Computational notes on a nanobody against a bacterial TonB-dependent receptor

The target was a TonB-dependent receptor from Capnocytophaga; the sequence used may be only one domain of it. Receptors of this family sit in the outer membrane of Gram-negative bacteria and import scarce nutrients. Every structure and every outcome below was computed; none was measured in an assay.

Target sequence: MFVQCKDVNARERDACFYDFFSQYIKQSILKSPYKELEGEATLLFSVEKDGSVALVRCVASSLYIRKEVQRTMDQFPKLIPAQQWGKPVRYFYRCRIRLN

The binder was a nanobody, numbered here sequentially along its chain rather than by an antibody scheme.

Starting design: QVQLVESGGGLVQTGGSLRLSCAASGRTSSLYDMGWFRQAPGKEREFVSSIDLDYGDTFYANSVKGRFTISRDNAKNTVYLQMNSLKAEDTAVYYCAAGTPYDFNLNSPSNYQYWGQGTQVTVSS

Here is the predicted structure of the unmutated complex.
Amino acid sequence: MFVQCKDVNARERDACFYDFFSQYIKQSILKSPYKELEGEATLLFSVEKDGSVALVRCVASSLYIRKEVQRTMDQFPKLIPAQQWGKPVRYFYRCRIRLN
Amino acid sequence: QVQLVESGGGLVQTGGSLRLSCAASGRTSSLYDMGWFRQAPGKEREFVSSIDLDYGDTFYANSVKGRFTISRDNAKNTVYLQMNSLKAEDTAVYYCAAGTPYDFNLNSPSNYQYWGQGTQVTVSS
């Protein structure tokens, strides 16, 4: 979970997460040498119990988008892990990202 | 307009195995995910496992990884949960769930629109 989504009500937390995740990916790609990448990607990923983010699958419209997504995910900062019964738990997400 | 029917629950001893099935009918072509949740008395529903119906990727809660295996049939209308090395803490009502949104939190019950009635799994020593 992003810190910015910590105080959002439970109904809106997933939408908040997808918005910040999408923005993070887009802004990271814009800083690359290939900053005018067009297309889309679908990411399947986890947020681990320690808050680390791990990519499970990236289905992208081009190899360049796939490479930039992989780089971004490899460098992804730790997030606040989800909690269940006061204990951290691994969460899984599918997120569609459209570039340009 | 999707209906889910679970089967395969029952009583089993510690270390034993069970296989749960969930058959989906109706407008199933709109589903992106199917999976399993469980609920023990006095607890909230807990994510167990799910499968992405487009890509076939499987996901497991830490408590069941290595012991449970989720799979699906070729038509993607039926999912199975093979439960091996069962423990007392696996005792619960197991619910099949299915979801239609593309952006998806696989652990969240609120992301799943369709639910089965549940099947009891009891693990005794």

The modelled site on the target was mixed in character. One strand, Y91 to R96, ran through its middle, carrying the aromatics Y91, F92 and Y93 and the basic R94 and R96. Beside it lay a greasy patch of L44, V56 and V59, with the basic R57 among them. A helix added D14, F17 and Y18. In the starting design, the binder's CDR3 lay along the central strand, with backbone hydrogen bonds from F104 to R94 and from L106 to F92. CDR2 covered the greasy patch and R57, and two binder aspartates, D33 and D52, formed salt bridges with R94.

1. Y55G, made on the starting design, underperformed it in silico, so the start remained the best design so far. Y55 sits in CDR2, where its ring had packed on the target's R57 and V59. The glycine made no steady contact, and D57 beside it in the loop also stopped packing on R57. The likely reason is the loss of the side chain that covered this patch.

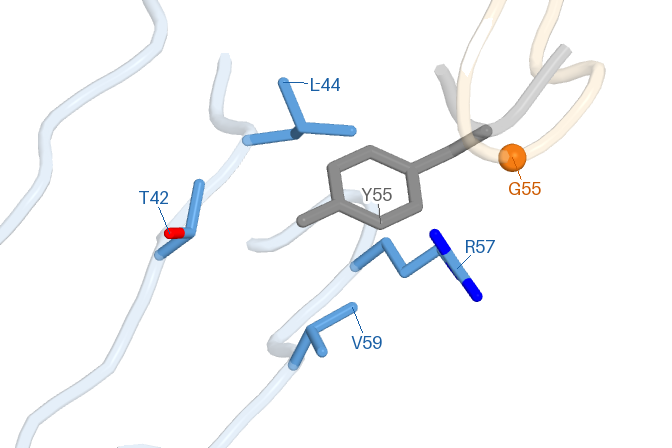
Close-up of Y55G, with the old side chain in gray, the new one in orange and target residues T42, L44, R57 and V59 in blue. These views use one predicted model apiece and draw its polar contacts as dashes; the text goes by what most predictions agree on, which may be fewer bonds.

2. D33T, in CDR1, outperformed the starting design in silico and was carried forward. D33 had held the target's R94 through a salt bridge; T33 held it through a hydrogen bond instead. Y32 added a backbone hydrogen bond to R94, and Y55 spread onto T42 and L44. Because D52 still offered R94 a negative partner, a second charge there was perhaps dispensable.

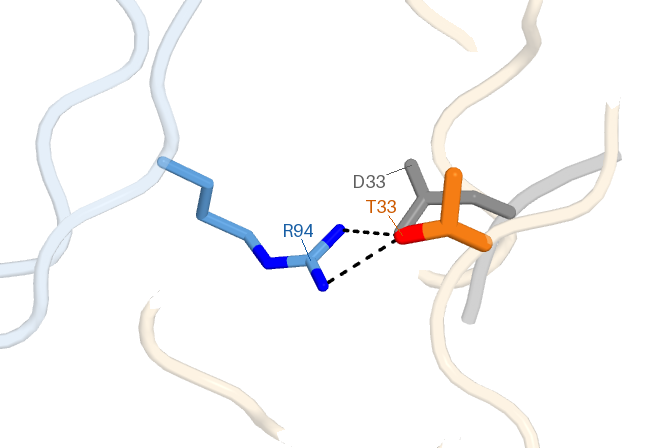
Close-up of D33T, with target residue R94.

3. Y55F returned to the CDR2 position of the first trial and underperformed the best design so far, which stood. F55 kept its packing on the target's L44, R57 and V59 but lost T42. Backbone hydrogen bonds from Y32 and P101 to R94 disappeared, as did the one from the T33 side chain. The substitution removed only a hydroxyl, so that polar group probably helped, though the wider shifts blur its share.

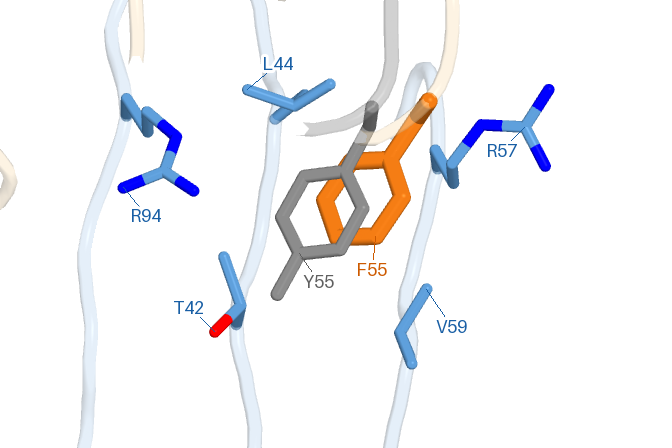
Close-up of Y55F, with target residues T42, L44, R57, V59 and R94.

4. N107F, in CDR3, had a far lower predicted affinity than the best design so far and was dropped. The N107 side chain had hydrogen-bonded to the target's backbone at R90 and F92 while packing on Y91. F107 still packed on Y91 and added F92, but it could make neither hydrogen bond. Extra greasy contact apparently did not repay the lost polar ones.

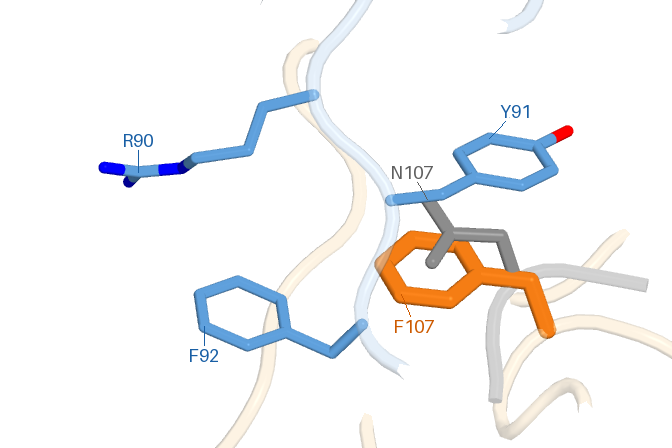
Close-up of N107F, with target residues R90, Y91 and F92.

5. T33Q tested a longer polar side chain at the CDR1 position changed in the second trial, and it underperformed the best design so far. Q33 still hydrogen-bonded to the target's R94. Around it, however, Y32 lost its backbone hydrogen bond to R94, and Y55 came away from T42 and L44, while Y60 and N62 gained hydrogen bonds to R90. The bulkier glutamine may have disturbed its surroundings. T33 stayed.

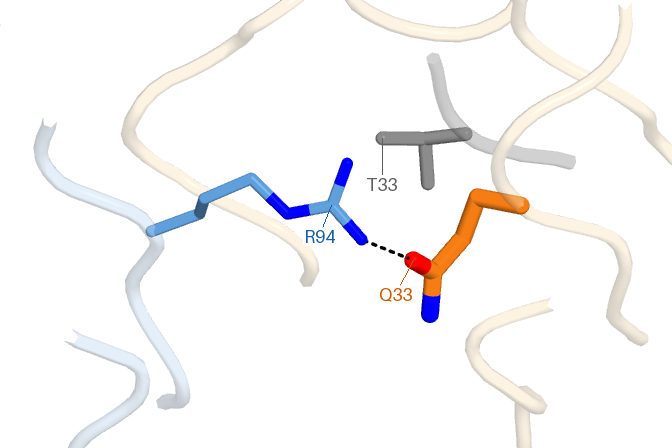
Close-up of T33Q, with target residue R94.

6. D103V, in CDR3, outperformed the best design so far in silico and was carried forward. D103 had packed on the target's Y18, and its side chain had hydrogen-bonded to the backbone of R96. V103 made only a glancing contact with R94, so its own contacts do not explain the gain. Elsewhere, D54 formed a salt bridge with R94, Y32 packed on that arginine and E46 hydrogen-bonded to Q84, while T33 gave up its hydrogen bond. Those new contacts may have made the difference, but nothing isolated them.

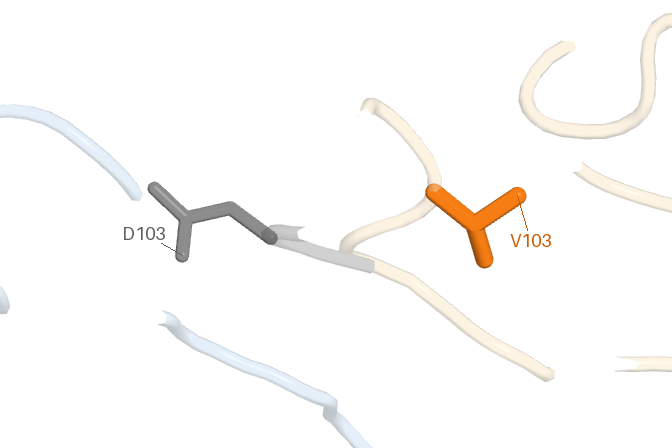
Close-up of D103V, with the old binder laid onto the new pose; no target residue is close enough to be drawn.

7. Q113L, near the end of CDR3, came out level with the best design so far and was not adopted. Neither Q113 nor L113 had a steady contact with the target. The one recorded loss was F104's packing on F45. A position facing away from the target would be expected to matter little to the interface.

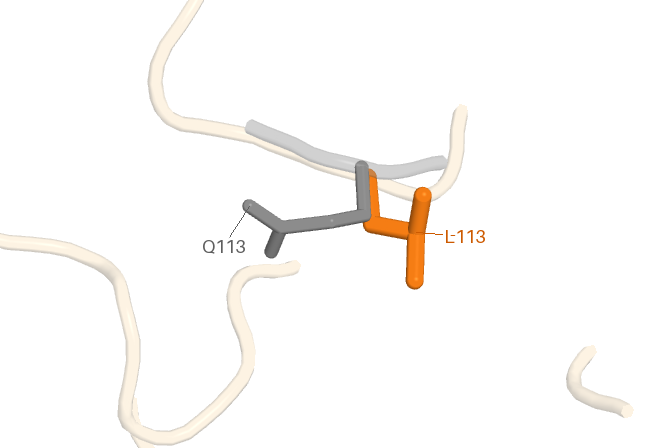
Close-up of Q113L; no target residue is close enough to be drawn.

8. N105L, in CDR3, had a lower predicted affinity than the best design so far, which was kept. N105 had hydrogen-bonded to the target's D14 and packed on D14, Y91 and Y93. L105 kept the two tyrosines but lost D14 entirely. D54 also lost its salt bridge with R94, and E46 its hydrogen bond to Q84. A greasy side chain is a poor partner for the charged D14, which probably contributed.

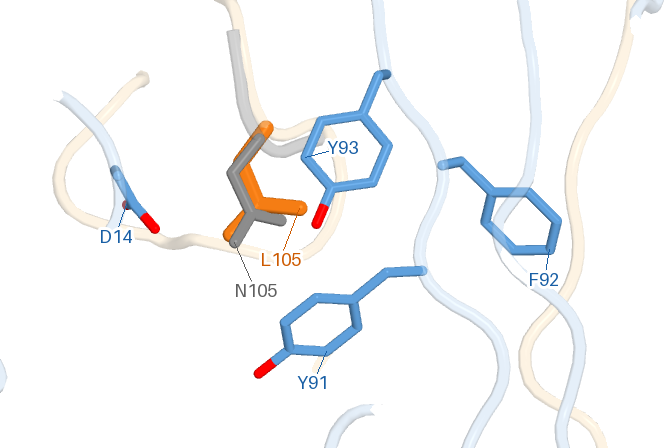
Close-up of N105L, with target residues D14, Y91, F92 and Y93.

9. F59D, in CDR2, fell far below the best design so far in predicted affinity and was rejected. F59 had packed on the target's L44, V56 and F92, a thoroughly greasy setting. The model of the variant was too uncertain for its contacts to be read. Placing a negative charge against those three residues, with no basic partner recorded for F59, is the likely fault.

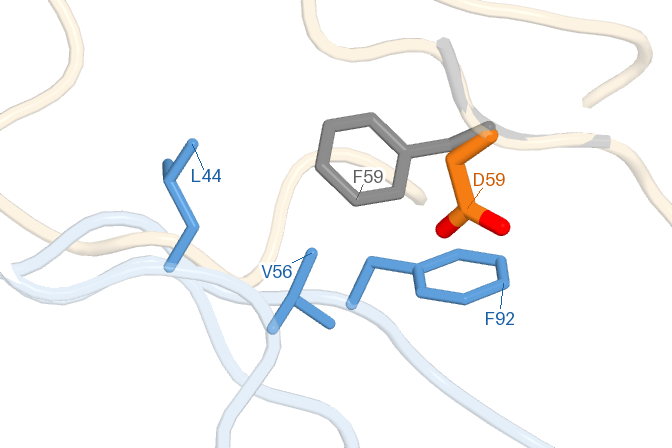
Close-up of F59D, with the variant laid onto the earlier design's pose and target residues L44, V56 and F92.

10. F104M, in CDR3, underperformed the best design so far in silico. The ring of F104 had packed on the target's F17, Y18, F45, Y93 and C95. M104 kept the backbone hydrogen bonding with R94 but none of that side-chain packing. V103 picked up Y18, and Y102 picked up R96, without making good the deficit. The flexible, non-aromatic methionine was probably a weaker match for this largely aromatic pocket, and F104 was retained.

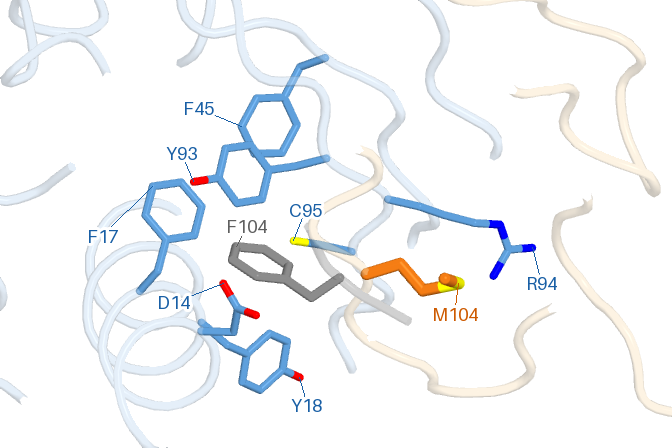
Close-up of F104M, with target residues D14, F17, Y18, F45, Y93, R94 and C95.

11. L106I, in CDR3, also had a lower predicted affinity than the best design so far. Both L106 and I106 packed on the target's F92, Y93 and R94, and both kept the backbone hydrogen bonding with F92. The contacts therefore do not explain the result. The two side chains are equally greasy and differ only in where they branch, so shape is the natural suspect. L106 stayed.

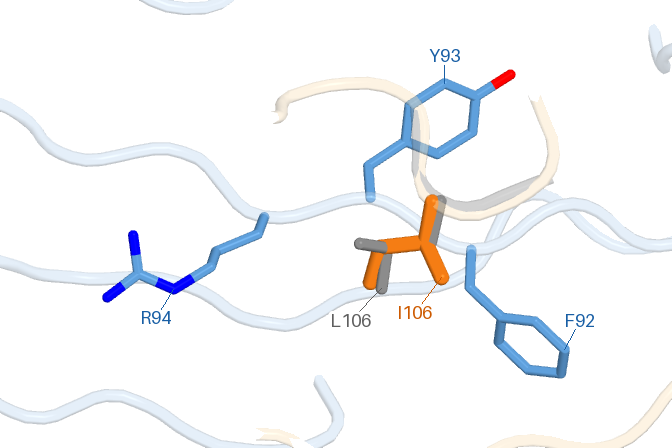
Close-up of L106I, with target residues F92, Y93 and R94.

12. S108A, in CDR3, was indistinguishable from the best design so far, which was left unchanged. S108 had grazed the target's D14 without a steady contact, and A108 did the same. With no hydrogen bond from the serine hydroxyl to the target, there was little to lose.

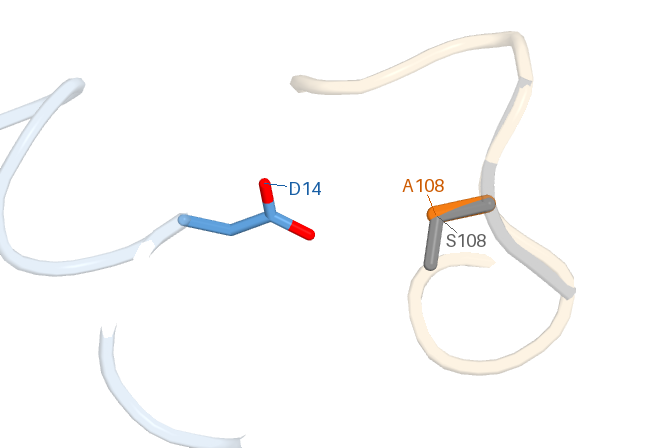
Close-up of S108A, with target residue D14.

13. N105A revisited the CDR3 position that had been given leucine, and it matched the best design so far without displacing it. A105 lost the side-chain hydrogen bond to the target's D14 but still packed on D14, Y91 and Y93. S108 now hydrogen-bonded to D14, which may have compensated. Set beside N105L, this suggests that the asparagine's own hydrogen bond was not essential, whereas losing all contact with D14 may have been costly.

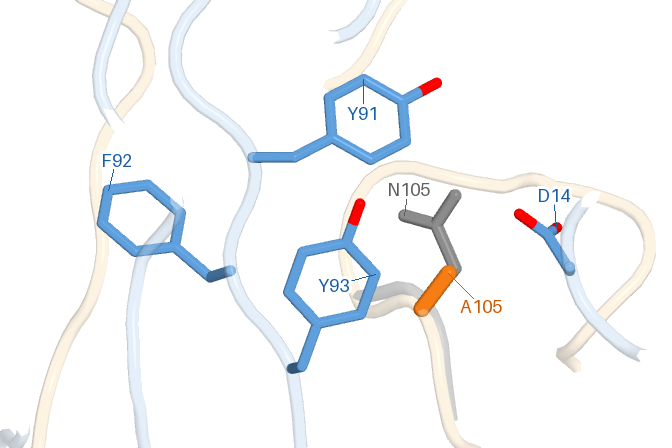
Close-up of N105A, with target residues D14, Y91, F92 and Y93.

14. D52E, in CDR2, underperformed the best design so far, so D52 was kept. E52 still packed on the target's L44 and still formed a salt bridge with R94. What went missing lay nearby: D54's salt bridge with R94 and Y55's packing on T42. Charge was unchanged, so the extra length of glutamate may have upset the neighboring contacts.

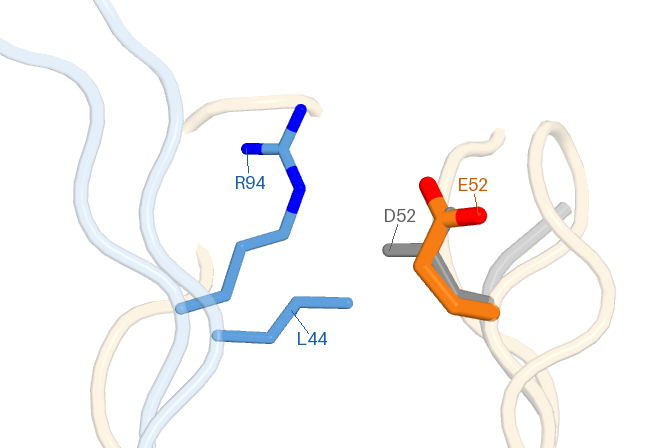
Close-up of D52E, with target residues L44 and R94.

15. D57N, in CDR2, had a far lower predicted affinity than the best design so far and was set aside. D57 had formed a salt bridge with the target's R57 while packing on R57 and L44. N57 is similar in size but neutral, so it could not form that salt bridge. The variant's pose was not reliable enough to show what replaced it, but the lost charge is the probable cause.

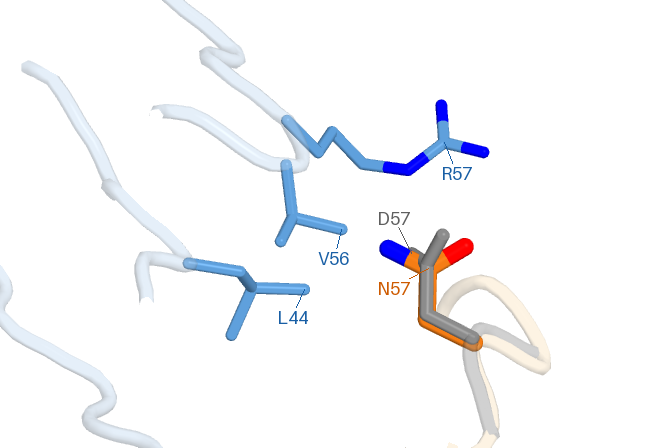
Close-up of D57N, with the variant laid onto the earlier design's pose and target residues L44, V56 and R57.

16. F59Y tried a gentler change at the CDR2 position that had been given aspartate, and it underperformed the best design so far. Y59 still packed on the target's V56 and F92 but lost L44. D52 also left L44, Y55 left T42 and F104 left F45. The added hydroxyl was probably unwelcome in so greasy a spot, and F59 remained.

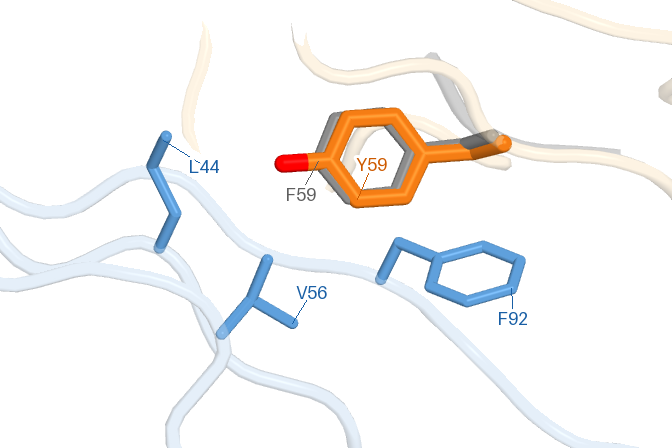
Close-up of F59Y, with target residues L44, V56 and F92.

17. T100G, at the start of CDR3, outperformed the best design so far in silico and was carried forward. Neither T100 nor G100 had a steady contact with the target, and the only recorded change was the loss of F104's packing on F45. The contacts do not account for the gain. Glycine gives a backbone more freedom, which might have helped the loop settle, but that is conjecture.

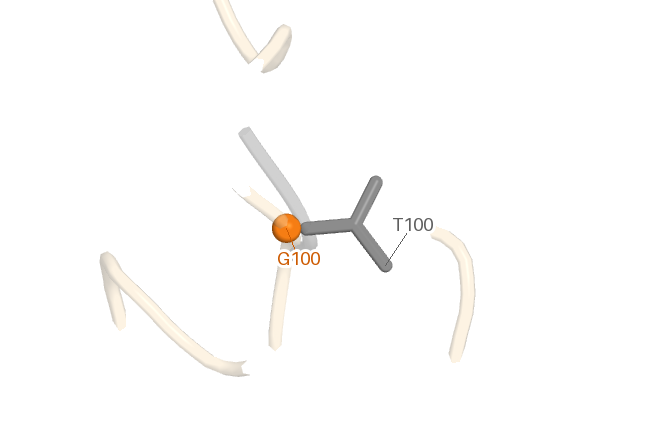
Close-up of T100G; no target residue is close enough to be drawn.

18. N107L, at the CDR3 position earlier given phenylalanine, fell far below the best design so far in predicted affinity. N107 had packed on the target's Y91, and its side chain had hydrogen-bonded to the backbone of F92. L107 packed on both residues but could not make the hydrogen bond. As with N107F, greasy contact seemed a poor substitute for a polar side chain here.

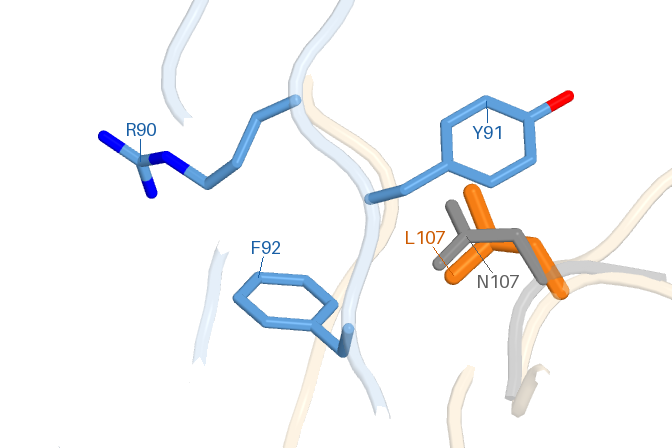
Close-up of N107L, with target residues R90, Y91 and F92.

The overall best design was therefore the one reached with T100G, carrying D33T, D103V and T100G together. Its predicted affinity was far higher than the starting design's, and its modelled interface was confident.

Final design: QVQLVESGGGLVQTGGSLRLSCAASGRTSSLYTMGWFRQAPGKEREFVSSIDLDYGDTFYANSVKGRFTISRDNAKNTVYLQMNSLKAEDTAVYYCAAGGPYVFNLNSPSNYQYWGQGTQVTVSS

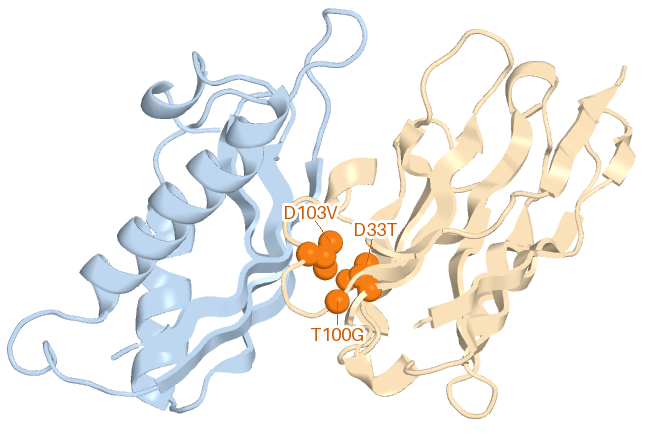
The whole final complex, with the target in pale blue, the binder in pale orange and the side chains that differ from the start as orange spheres.

What this target wants from a binder, as far as these predictions go, is a CDR3 laid along the Y91 to R96 strand and a CDR2 set against the greasy patch beside it.

In CDR3, the predictions favored asparagine at 107, where both greasy replacements fared far worse. They favored phenylalanine over methionine at 104, facing F17, Y18 and Y93, and leucine over isoleucine at 106, though the contacts do not say why. Position 105 accepted asparagine or alanine near D14, but not leucine.

In CDR2, they favored phenylalanine at 59, against L44, V56 and F92; a charge there was far worse, and even a hydroxyl was unhelpful. Tyrosine at 55 was preferred to phenylalanine or glycine. Aspartate at 57 appeared to matter for its charge opposite R57, and aspartate at 52 served better than glutamate opposite R94. D54 also reached R94 in the final model, but it was never varied.

Not every acidic residue near the arginines earned its place: threonine was favored over aspartate at 33, and valine over aspartate at 103. Threonine also beat glutamine at 33, although its hydrogen bond to R94 was absent from the final model. Glycine at 100 was favored without an explanation from contacts, and positions 108 and 113 tolerated the single change tried at each.

The things to avoid are greasy side chains at 107, charge or added polarity at 59, and the loss of negative charge at 57. K65 still lay close to the target's R90, a pairing of like charges that no trial addressed.